The target was methionine--tRNA ligase.

Target sequence: MVTIEDFSKIELRIGKIVEVEDLEGAKKPIYAMKVDLGELGIRSIAAGIKDVYSKEQLLGKRVVVVANLDPKRIANFVSEGMVLAAEDESGISLLGPDKELMPGSRVR

Starting antibody Fv, with VH and VL each numbered sequentially: VH: QVQLVQSGAEVKKPGASVKVSCKASGYTFTDGVSNWMRQAPGQGLEWMGWIILHTRRITYADKFQGRVTFTLDTSISTAYMELSRLRSDDTAVYYCARDISESEFTPPRDEIWGQGTLVTVSS VL: DVVMTQSPLSLPVTLGQPASISCRSSQSVEDEYGFTRLHWYLQKPGQSPQLLIYLASNRASGVPDRFSGSGSGTDFTLKISRVEAEDVGVYYCMQDLQYPFTFGQGTKLEIK

The two are predicted to dock like this:
């Protein structure tokens, strides 16, 4: 059972992708990204979206970030958040704002 | 050449606090983590937690939650670990360690540990 | 907590002979990206631990090629092809996938 109060415990922010690199040694199609969250700073975030996005498509893109996950070491890379994506039979698509918003904007 | 130099040995009474410093010398990357471990006399290694250098986000091992604090002073390239309400079973050598790599996107080439700081807690 | 179990705990070896140390984790230490978060350290007498092997099988900088790591899932092995006097110390495996990060009990390698 999830209440609106439970949902509100997840910190969701708009991020702007400012750097995208391959994650050296990964067995899966993963990018290591730097995502600007405004006042929260730039976060390093890994995402398994290399099969569906090019680096050029990602740079500058606004995305929804879960900003209050525990950091996780992935190889030598420390991931400090998660970008949200949706998926159906046709593939995977990143979630982002319909209109351009400043990095760090709240999501509710 | 990167080195981590820790503060000197300390003798404390139960109930006191101790603050151990870990100073990086030489060139270091600002990305990565500073880990803290301890080793009781004649025992194995125990992870206490880490601090992510560029965001200062911290994870403490649950065992130490509420008694340990990690801080950074980036102006002097120094990490600190403070342990409060000391008990005799906190007697150990305390270590800091940092990853060494060319960038966060390449595998680390090594991990550098400080020399250790003996903290003795006795009445 | 992920329990890391080493065997043997004491390993007397003749100089020039091979040595093998086992580490078993209580659950898989492979992450969702395919990296095996298992590392090996050596603590020589009177010294700090030093990294030998990272991500199960990669030698850290400056580590001689007589050291090799292998394994996957929950079972891992550190091998020394020919033991030298400088290899004396306590060997630890360590996982950094699940909080809290945990070390094995240690394997004390001694020269017979």
């Amino acid at each position: 059972m999830v209440t609106i109060e439970d949902f509100s415990k997840i910190e969701l922010r708009i991020g702007k992708i400012v750097e995208v690199e391959d994650l050296e040694g990964a067995k899966k199609p993963i990018y290591a990204m730097k995502v600007d969250l405004g006042e929260l700073g730039i976060r390093s975030i890994a995402a398994g979206i290399k099969d569906v996005y090019s680096k050029e498509q990602l740079l500058g893109k606004r995305v929804v970030v879960v900003a209050n996950l525990d950091p996780k070491r992935i190889a030598n890379f420390v991931s400090e958040g998660m970008v949200l994506a949706a998926e159906d039979e046709s593939g995977i698509s990143l979630l982002g704002p319909d209109k351009e918003l400043m990095p760090g904007s709240r999501v509710r | 050449q990167v080195q981590l130099v820790q503060s000197g040995a300390e003798v404390k009474k139960p109930g006191a606090s101790v603050k151990v410093s870990c100073k990086a010398s030489g060139y270091t990357f600002t990305d990565g983590v500073s880990n803290w471990m301890r080793q009781a006399p004649g025992q194995g290694l125990e992870w206490m937690g880490w601090i992510i250098l560029h965001t200062r986000r911290i994870t403490y091992a649950d065992k130490f939650q509420g008694r340990v604090t990690f801080t950074l002073d980036t102006s002097i390239s120094t990490a600190y670990m403070e342990l409060s309400r000391l008990r005799s079973d906190d007697t150990a050598v305390y270590y800091c360690a940092r990853d060494i790599s060319e960038s966060e996107f390449t595998p680390p080439r090594d991990e550098i540990w400080g020399q250790g700081t003996l903290v003795t807690v006795s009445s | 907590d992920v329990v890391m179990t080493q065997s043997p705990l004491s390993l007397p070896v003749t100089l020039g002979q091979p040595a093998s140390i086992s580490c078993r984790s209580s659950q898989s230490v492979e992450d969702e990206y395919g990296f095996t978060r298992l590392h090996w350290y050596l603590q020589k007498p009177g010294q700090s631990p030093q990294l030998l092997i990272y991500l199960a099988s990669n030698r850290a900088s400056g580590v001689p090629d007589r050291f090799s790591g292998s394994g996957s899932g929950t079972d891992f092995t550190l091998k020394i092809s020919r033991v030298e006097a400088e290899d004396v110390g306590v060997y630890y495996c360590m996982q950094d996938l699940q909080y809290p990060f945990t070390f094995g009990q240690g394997t004390k390698l001694e020269i017979k």

Every structure and binding outcome here is a prediction, with no measured affinity behind it.

## Design 1: VH D99Y + E104L

VH D99Y + E104L was predicted to be deleterious relative to the starting antibody, which remained the template. VH D99 had formed a salt bridge with target R73, while VH E104 paired with target K34 and hydrogen-bonded to target S44. The variant could not be placed reliably on the target. Losing two charge pairs was a plausible cause, though their shares could not be separated.

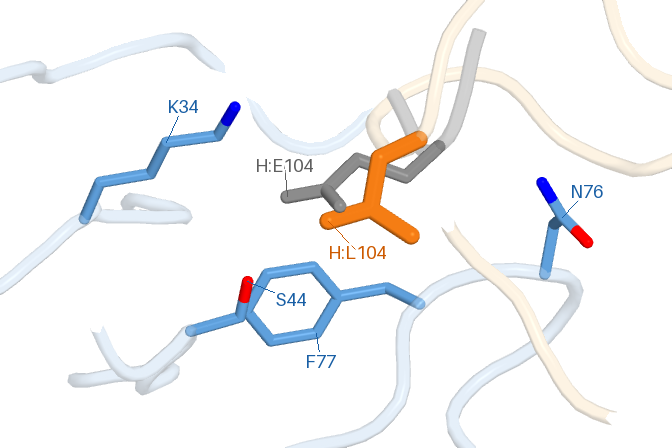
VH E104L near target K34, S44, N76 and F77, with the old side chain in gray, the new in orange and target residues in blue. Dashes in these pictures mark polar contacts in a single prediction; the text follows the consensus of the predictions, so the two can differ.

## Design 2: VL F35Y

The calculation was indifferent to VL F35Y, and it was not kept. Both rings lay against target G25, A26, I74 and A75. Tyrosine added hydrogen bonds to the target backbone at E24 and A26 but lost contact with L23, apparently an even trade.

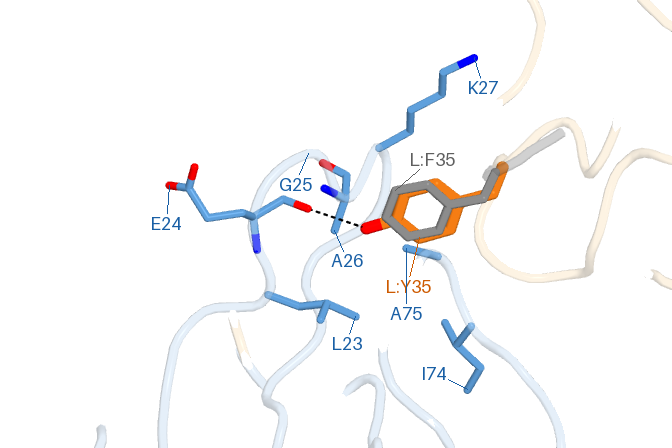
VL F35Y beside target L23 through K27, I74 and A75.

## Design 3: VH R57Q

With VH R57Q, the antibody was less likely to bind, by the model. The arginine had made a salt bridge with target E80, hydrogen-bonded to the target backbone at L69 and E80, and rested against target R43 and P71. No dependable binding arrangement emerged for glutamine. Arginine's reach and charge probably outweighed any repulsion from target R43.

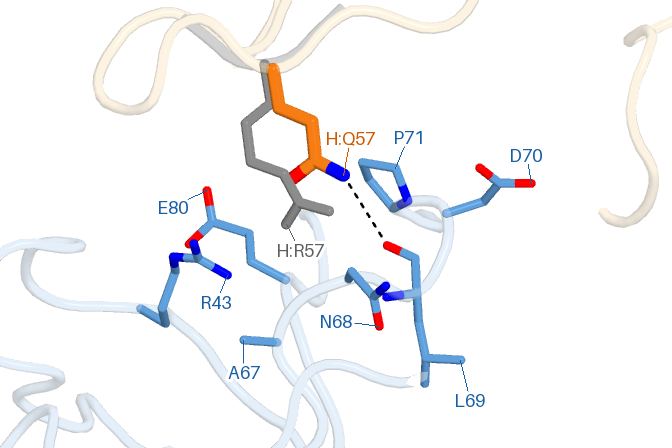
VH R57Q near target R43, L69, P71 and E80.

## Design 4: VH F105Y + T106S

VH F105Y + T106S was expected to enhance affinity greatly, and this design became the template. VH Y105 kept the ring contacts with target E21, A32 and F77, added target L23, and hydrogen-bonded to target E19, which phenylalanine had only leaned on. Its backbone also bonded to that of target E24, while VL Y33 lost contact with target A46.

Threonine and serine at VH 106 both merely grazed target E24 and N76. A hydroxyl meeting a carboxylate made the tyrosine the likelier contributor, but neither substitution was tested alone.

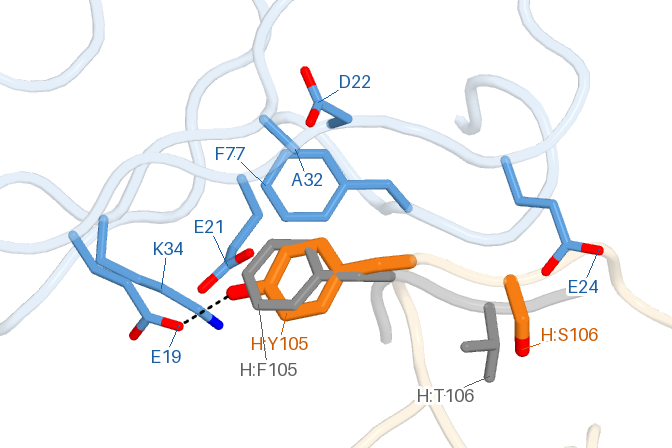
VH F105Y + T106S with target E19, E21, E24, A32 and F77.

## Design 5: VH E104Y + VL D31W

The calculation strongly disfavored VH E104Y + VL D31W. VH Y104 spread across target N76, F77 and V78, and VL W31 reached target K72 and I74. However, the salt bridge from VH 104 to target K34 disappeared, as did one between VH R109 and target E24. The added aromatic surface seemed a poor replacement for those charge pairs.

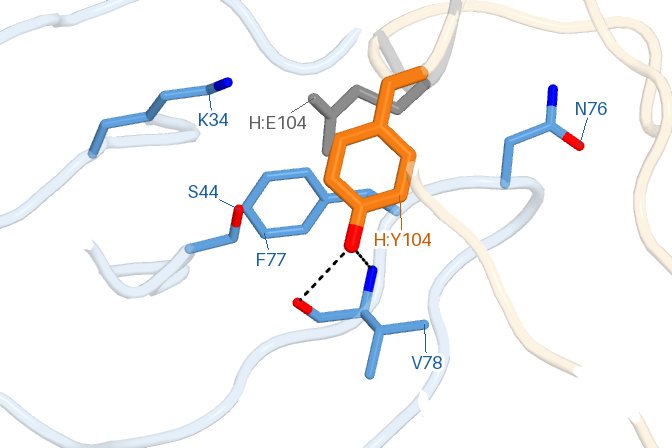
VH E104Y near target K34, N76, F77 and V78.

## Design 6: VL L97T

VL L97T was computed to be unfavorable. Neither side chain made a persistent contact with the target, so the contacts did not explain the result.

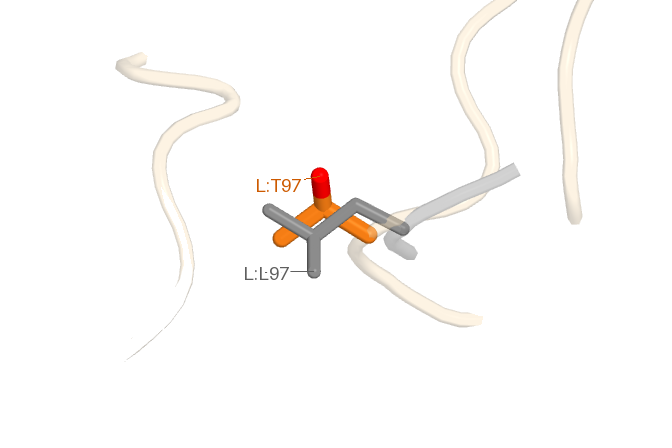
VL L97T, with no target residue near enough to show.

## Design 7: VH E104D

The substitution VH E104D was expected to reduce affinity. Aspartate preserved the backbone hydrogen bond with target F77, but lost both the packing against it and the salt bridge to target K34. VH R109 also parted from target E24. The same charge on a side chain one methylene shorter apparently lacked the necessary reach.

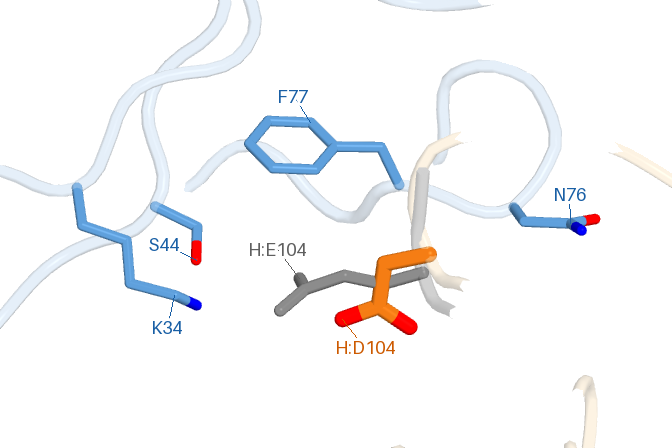
VH E104D near target K34, S44, N76 and F77.

## Design 8: VH D99T

By the model, VH D99T made the antibody less likely to bind. In this template VH D99 hydrogen-bonded to target N76, and threonine did too, so the direct contacts gave no clear reason. The missing negative charge may have mattered near target R73, the aspartate's partner in the starting complex.

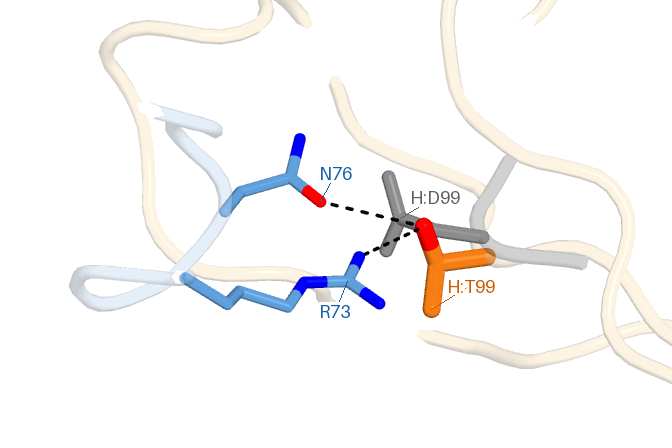
VH D99T beside target R73 and N76.

## Design 9: VH I52M + D99Y

Together, VH I52M + D99Y were predicted to be highly deleterious. Methionine touched target P71, V78 and E80, just as isoleucine had. VH Y99 lay against target R73 and gave up the hydrogen bond to target N76. Elsewhere, VH E104 lost its packing with target F77, and VH Y105 with target L23. Extra bulk may have disturbed CDR-H3, although either substitution could have been responsible.

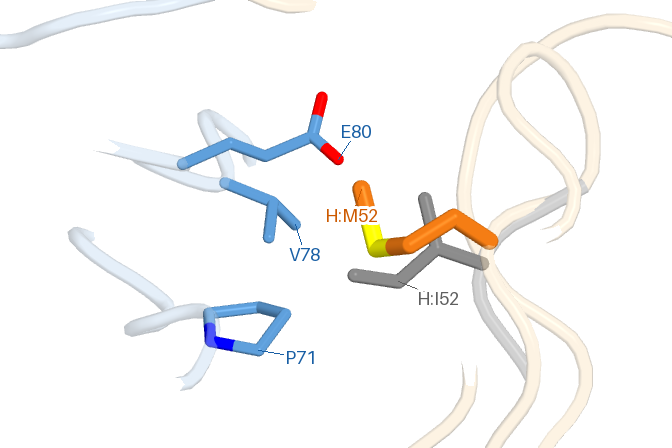
VH I52M against target P71, V78 and E80.

## Design 10: VH I52V

The calculation favored VH I52V, which joined the template. Valine retained the contacts with target P71, V78 and E80. VH V33 now also met target V78, although VH Y105 lost its hydrogen bond to target E19. The smaller side chain perhaps let the surfaces settle closer together.

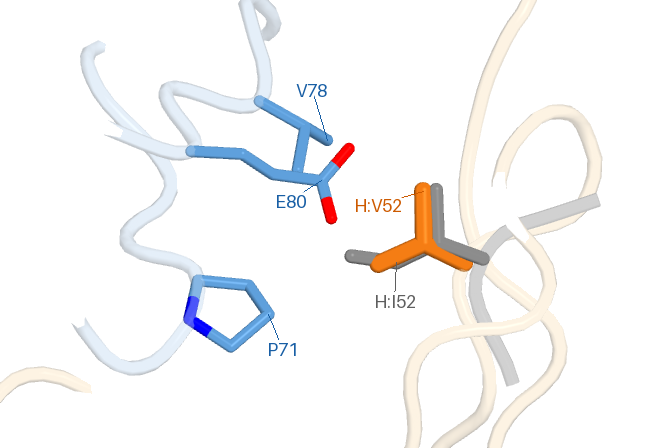
VH I52V against target P71, V78 and E80.

## Design 11: VL D31N

VL D31N was predicted to be deleterious. Aspartate had only brushed target K72 and I74, whereas asparagine hydrogen-bonded to the I74 backbone. Losses elsewhere may have outweighed that gain: VH V33 left target V78, VH W50 left target R73, and VL R37 lost its bond to the R73 backbone.

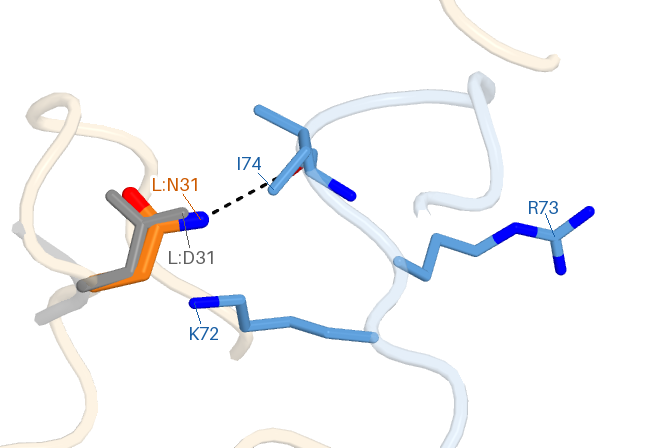
VL D31N beside target K72, R73 and I74.

## Design 12: VH T55K

A large reduction in affinity was expected for VH T55K. Threonine had hydrogen-bonded to target E80. Lysine still touched that glutamate but formed no salt bridge, bonding instead to the backbone of target I42. VH V52 also lost target E80, and VH V33 lost target V78. A short, well-placed hydroxyl seemed more useful here than an opposite charge on a long chain.

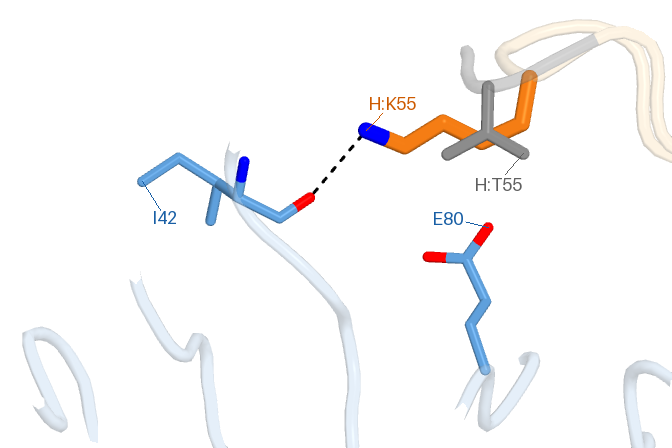
VH T55K with target I42 and E80.

## Design 13: VL R37E

The charge reversal VL R37E was computed to be favorable and was carried into the template. The arginine had pressed against target R73, putting two positive charges together. Glutamate dropped the contacts with that residue while keeping a hydrogen bond to the backbone of target A75. VL D96 gained a salt bridge to target R73, suggesting that repulsion had given way to attraction.

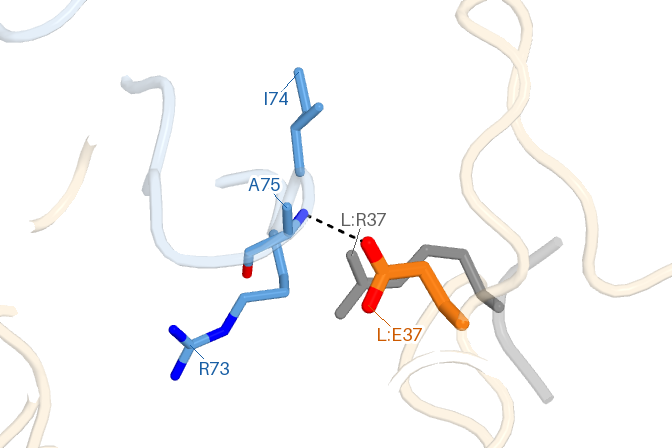
VL R37E near target R73, I74 and A75.

## Design 14: VH T59N + VL Y99W

The design carrying VH T59N + VL Y99W was less likely to bind, by the model. VH T59 had hydrogen-bonded to target D70, while VL Y99 rested on that aspartate and bonded to the backbone of target P71. Both replacements only skimmed the target, so either could have accounted for the decline.

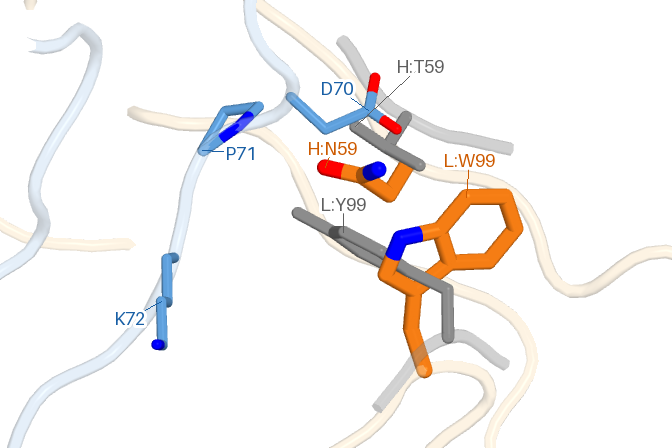
VH T59N + VL Y99W near target D70, P71 and K72.

## Design 15: VH P108T + VL Y33L

VH P108T + VL Y33L was disfavored by the calculation. VH 108 kept its backbone hydrogen bond to target N76, though VH S103 lost its own. VL L33 still met target K27, I30 and I74, but lacked tyrosine's contact with target G48 and its backbone pairing with target K28. The lost ring was a plausible cause, but it was not tested separately.

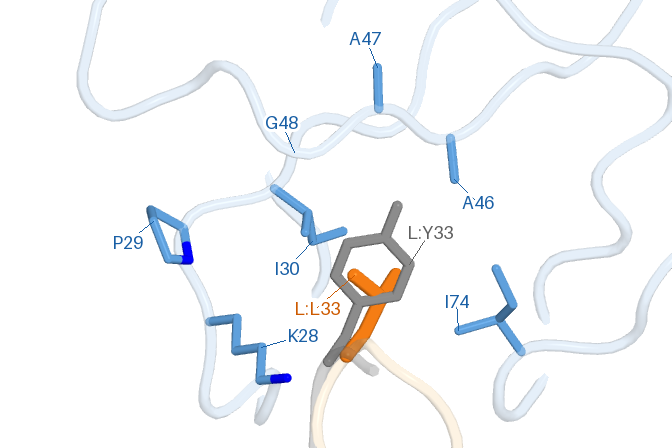
VL Y33L among target K28, I30, G48 and I74.

## Design 16: VL Y99K

VL Y99K was predicted to be neutral, leaving the template unchanged. Unlike tryptophan, lysine preserved both the packing against target D70 and the hydrogen bond to the backbone of target P71. Its additional salt bridge with target D70 brought no evident gain, perhaps because charged groups pay a price for shedding water.

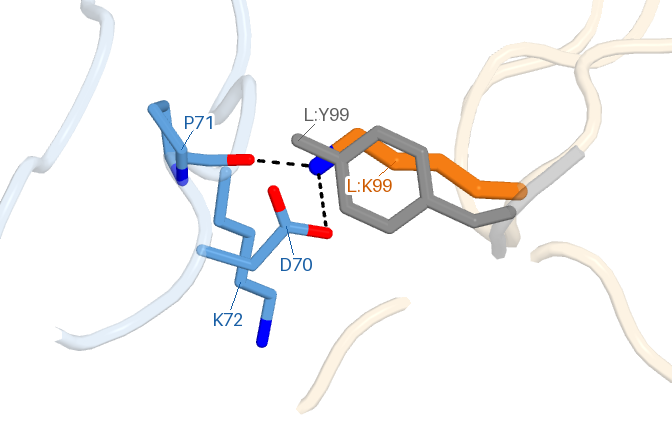
VL Y99K near target D70, P71 and K72.

## Design 17: VH P108S

Affinity was expected to stay about the same with VH P108S, which was not adopted. VH S103 lost its hydrogen bond to target N76, but VH 108 kept its own, as it had with threonine. That bond came from the antibody backbone, which may explain why the side chain mattered little.

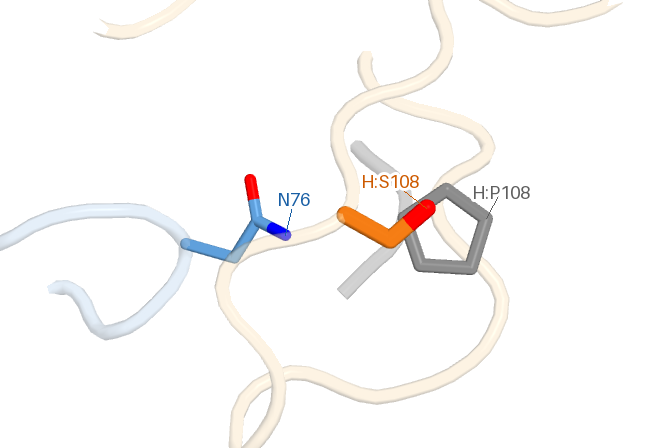
VH P108S beside target N76.

## The final template

Design 13 was the best overall, combining VH I52V + F105Y + T106S with VL R37E. By the model, it was far more likely to bind than the starting antibody, and its interface was predicted with confidence.

Final sequence: VH: QVQLVQSGAEVKKPGASVKVSCKASGYTFTDGVSNWMRQAPGQGLEWMGWIVLHTRRITYADKFQGRVTFTLDTSISTAYMELSRLRSDDTAVYYCARDISESEYSPPRDEIWGQGTLVTVSS VL: DVVMTQSPLSLPVTLGQPASISCRSSQSVEDEYGFTELHWYLQKPGQSPQLLIYLASNRASGVPDRFSGSGSGTDFTLKISRVEAEDVGVYYCMQDLQYPFTFGQGTKLEIK

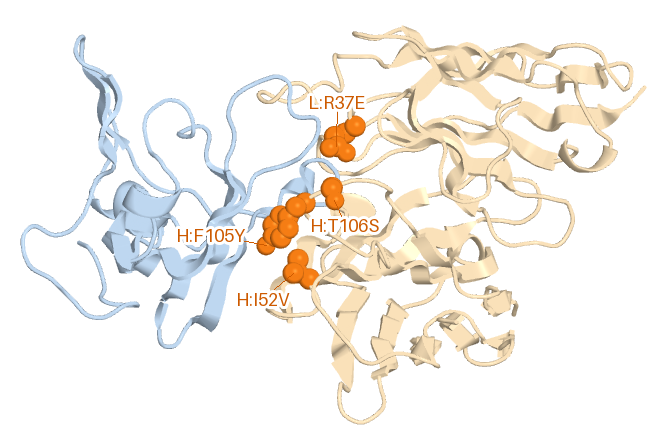
The final complex, with the target in pale blue, the antibody in pale orange and the substituted side chains as orange spheres.

## What this target wants from a binder

The predictions favored acidic partners for the target's basic residues. Target R73 ended up paired with VH D99 and VL D96, and glutamate was preferred to arginine at nearby VL 37. Target K34 called for the full length of glutamate at VH 104. The target's acids suited well-placed polar partners: VH T55 and R57 for E80, VH T59 for D70, and VH Y105, introduced alongside VH S106, for E19.

For packing, the calculation favored a small branched residue at VH 52, beside target P71. The best design also kept aromatic rings at VH 50, VL 33 and VL 35, the last two against target I74. There was latitude for tyrosine at VL 35, lysine at VL 99 and serine at VH 108.

The predictions argued against removing the charges at VH 57, VH 99 or VL 31, shortening VH E104, and placing lysine at VH 55 or threonine at VL 97. Every design that swapped an acidic residue for a bulky aromatic one was also disfavored, though each carried a second substitution.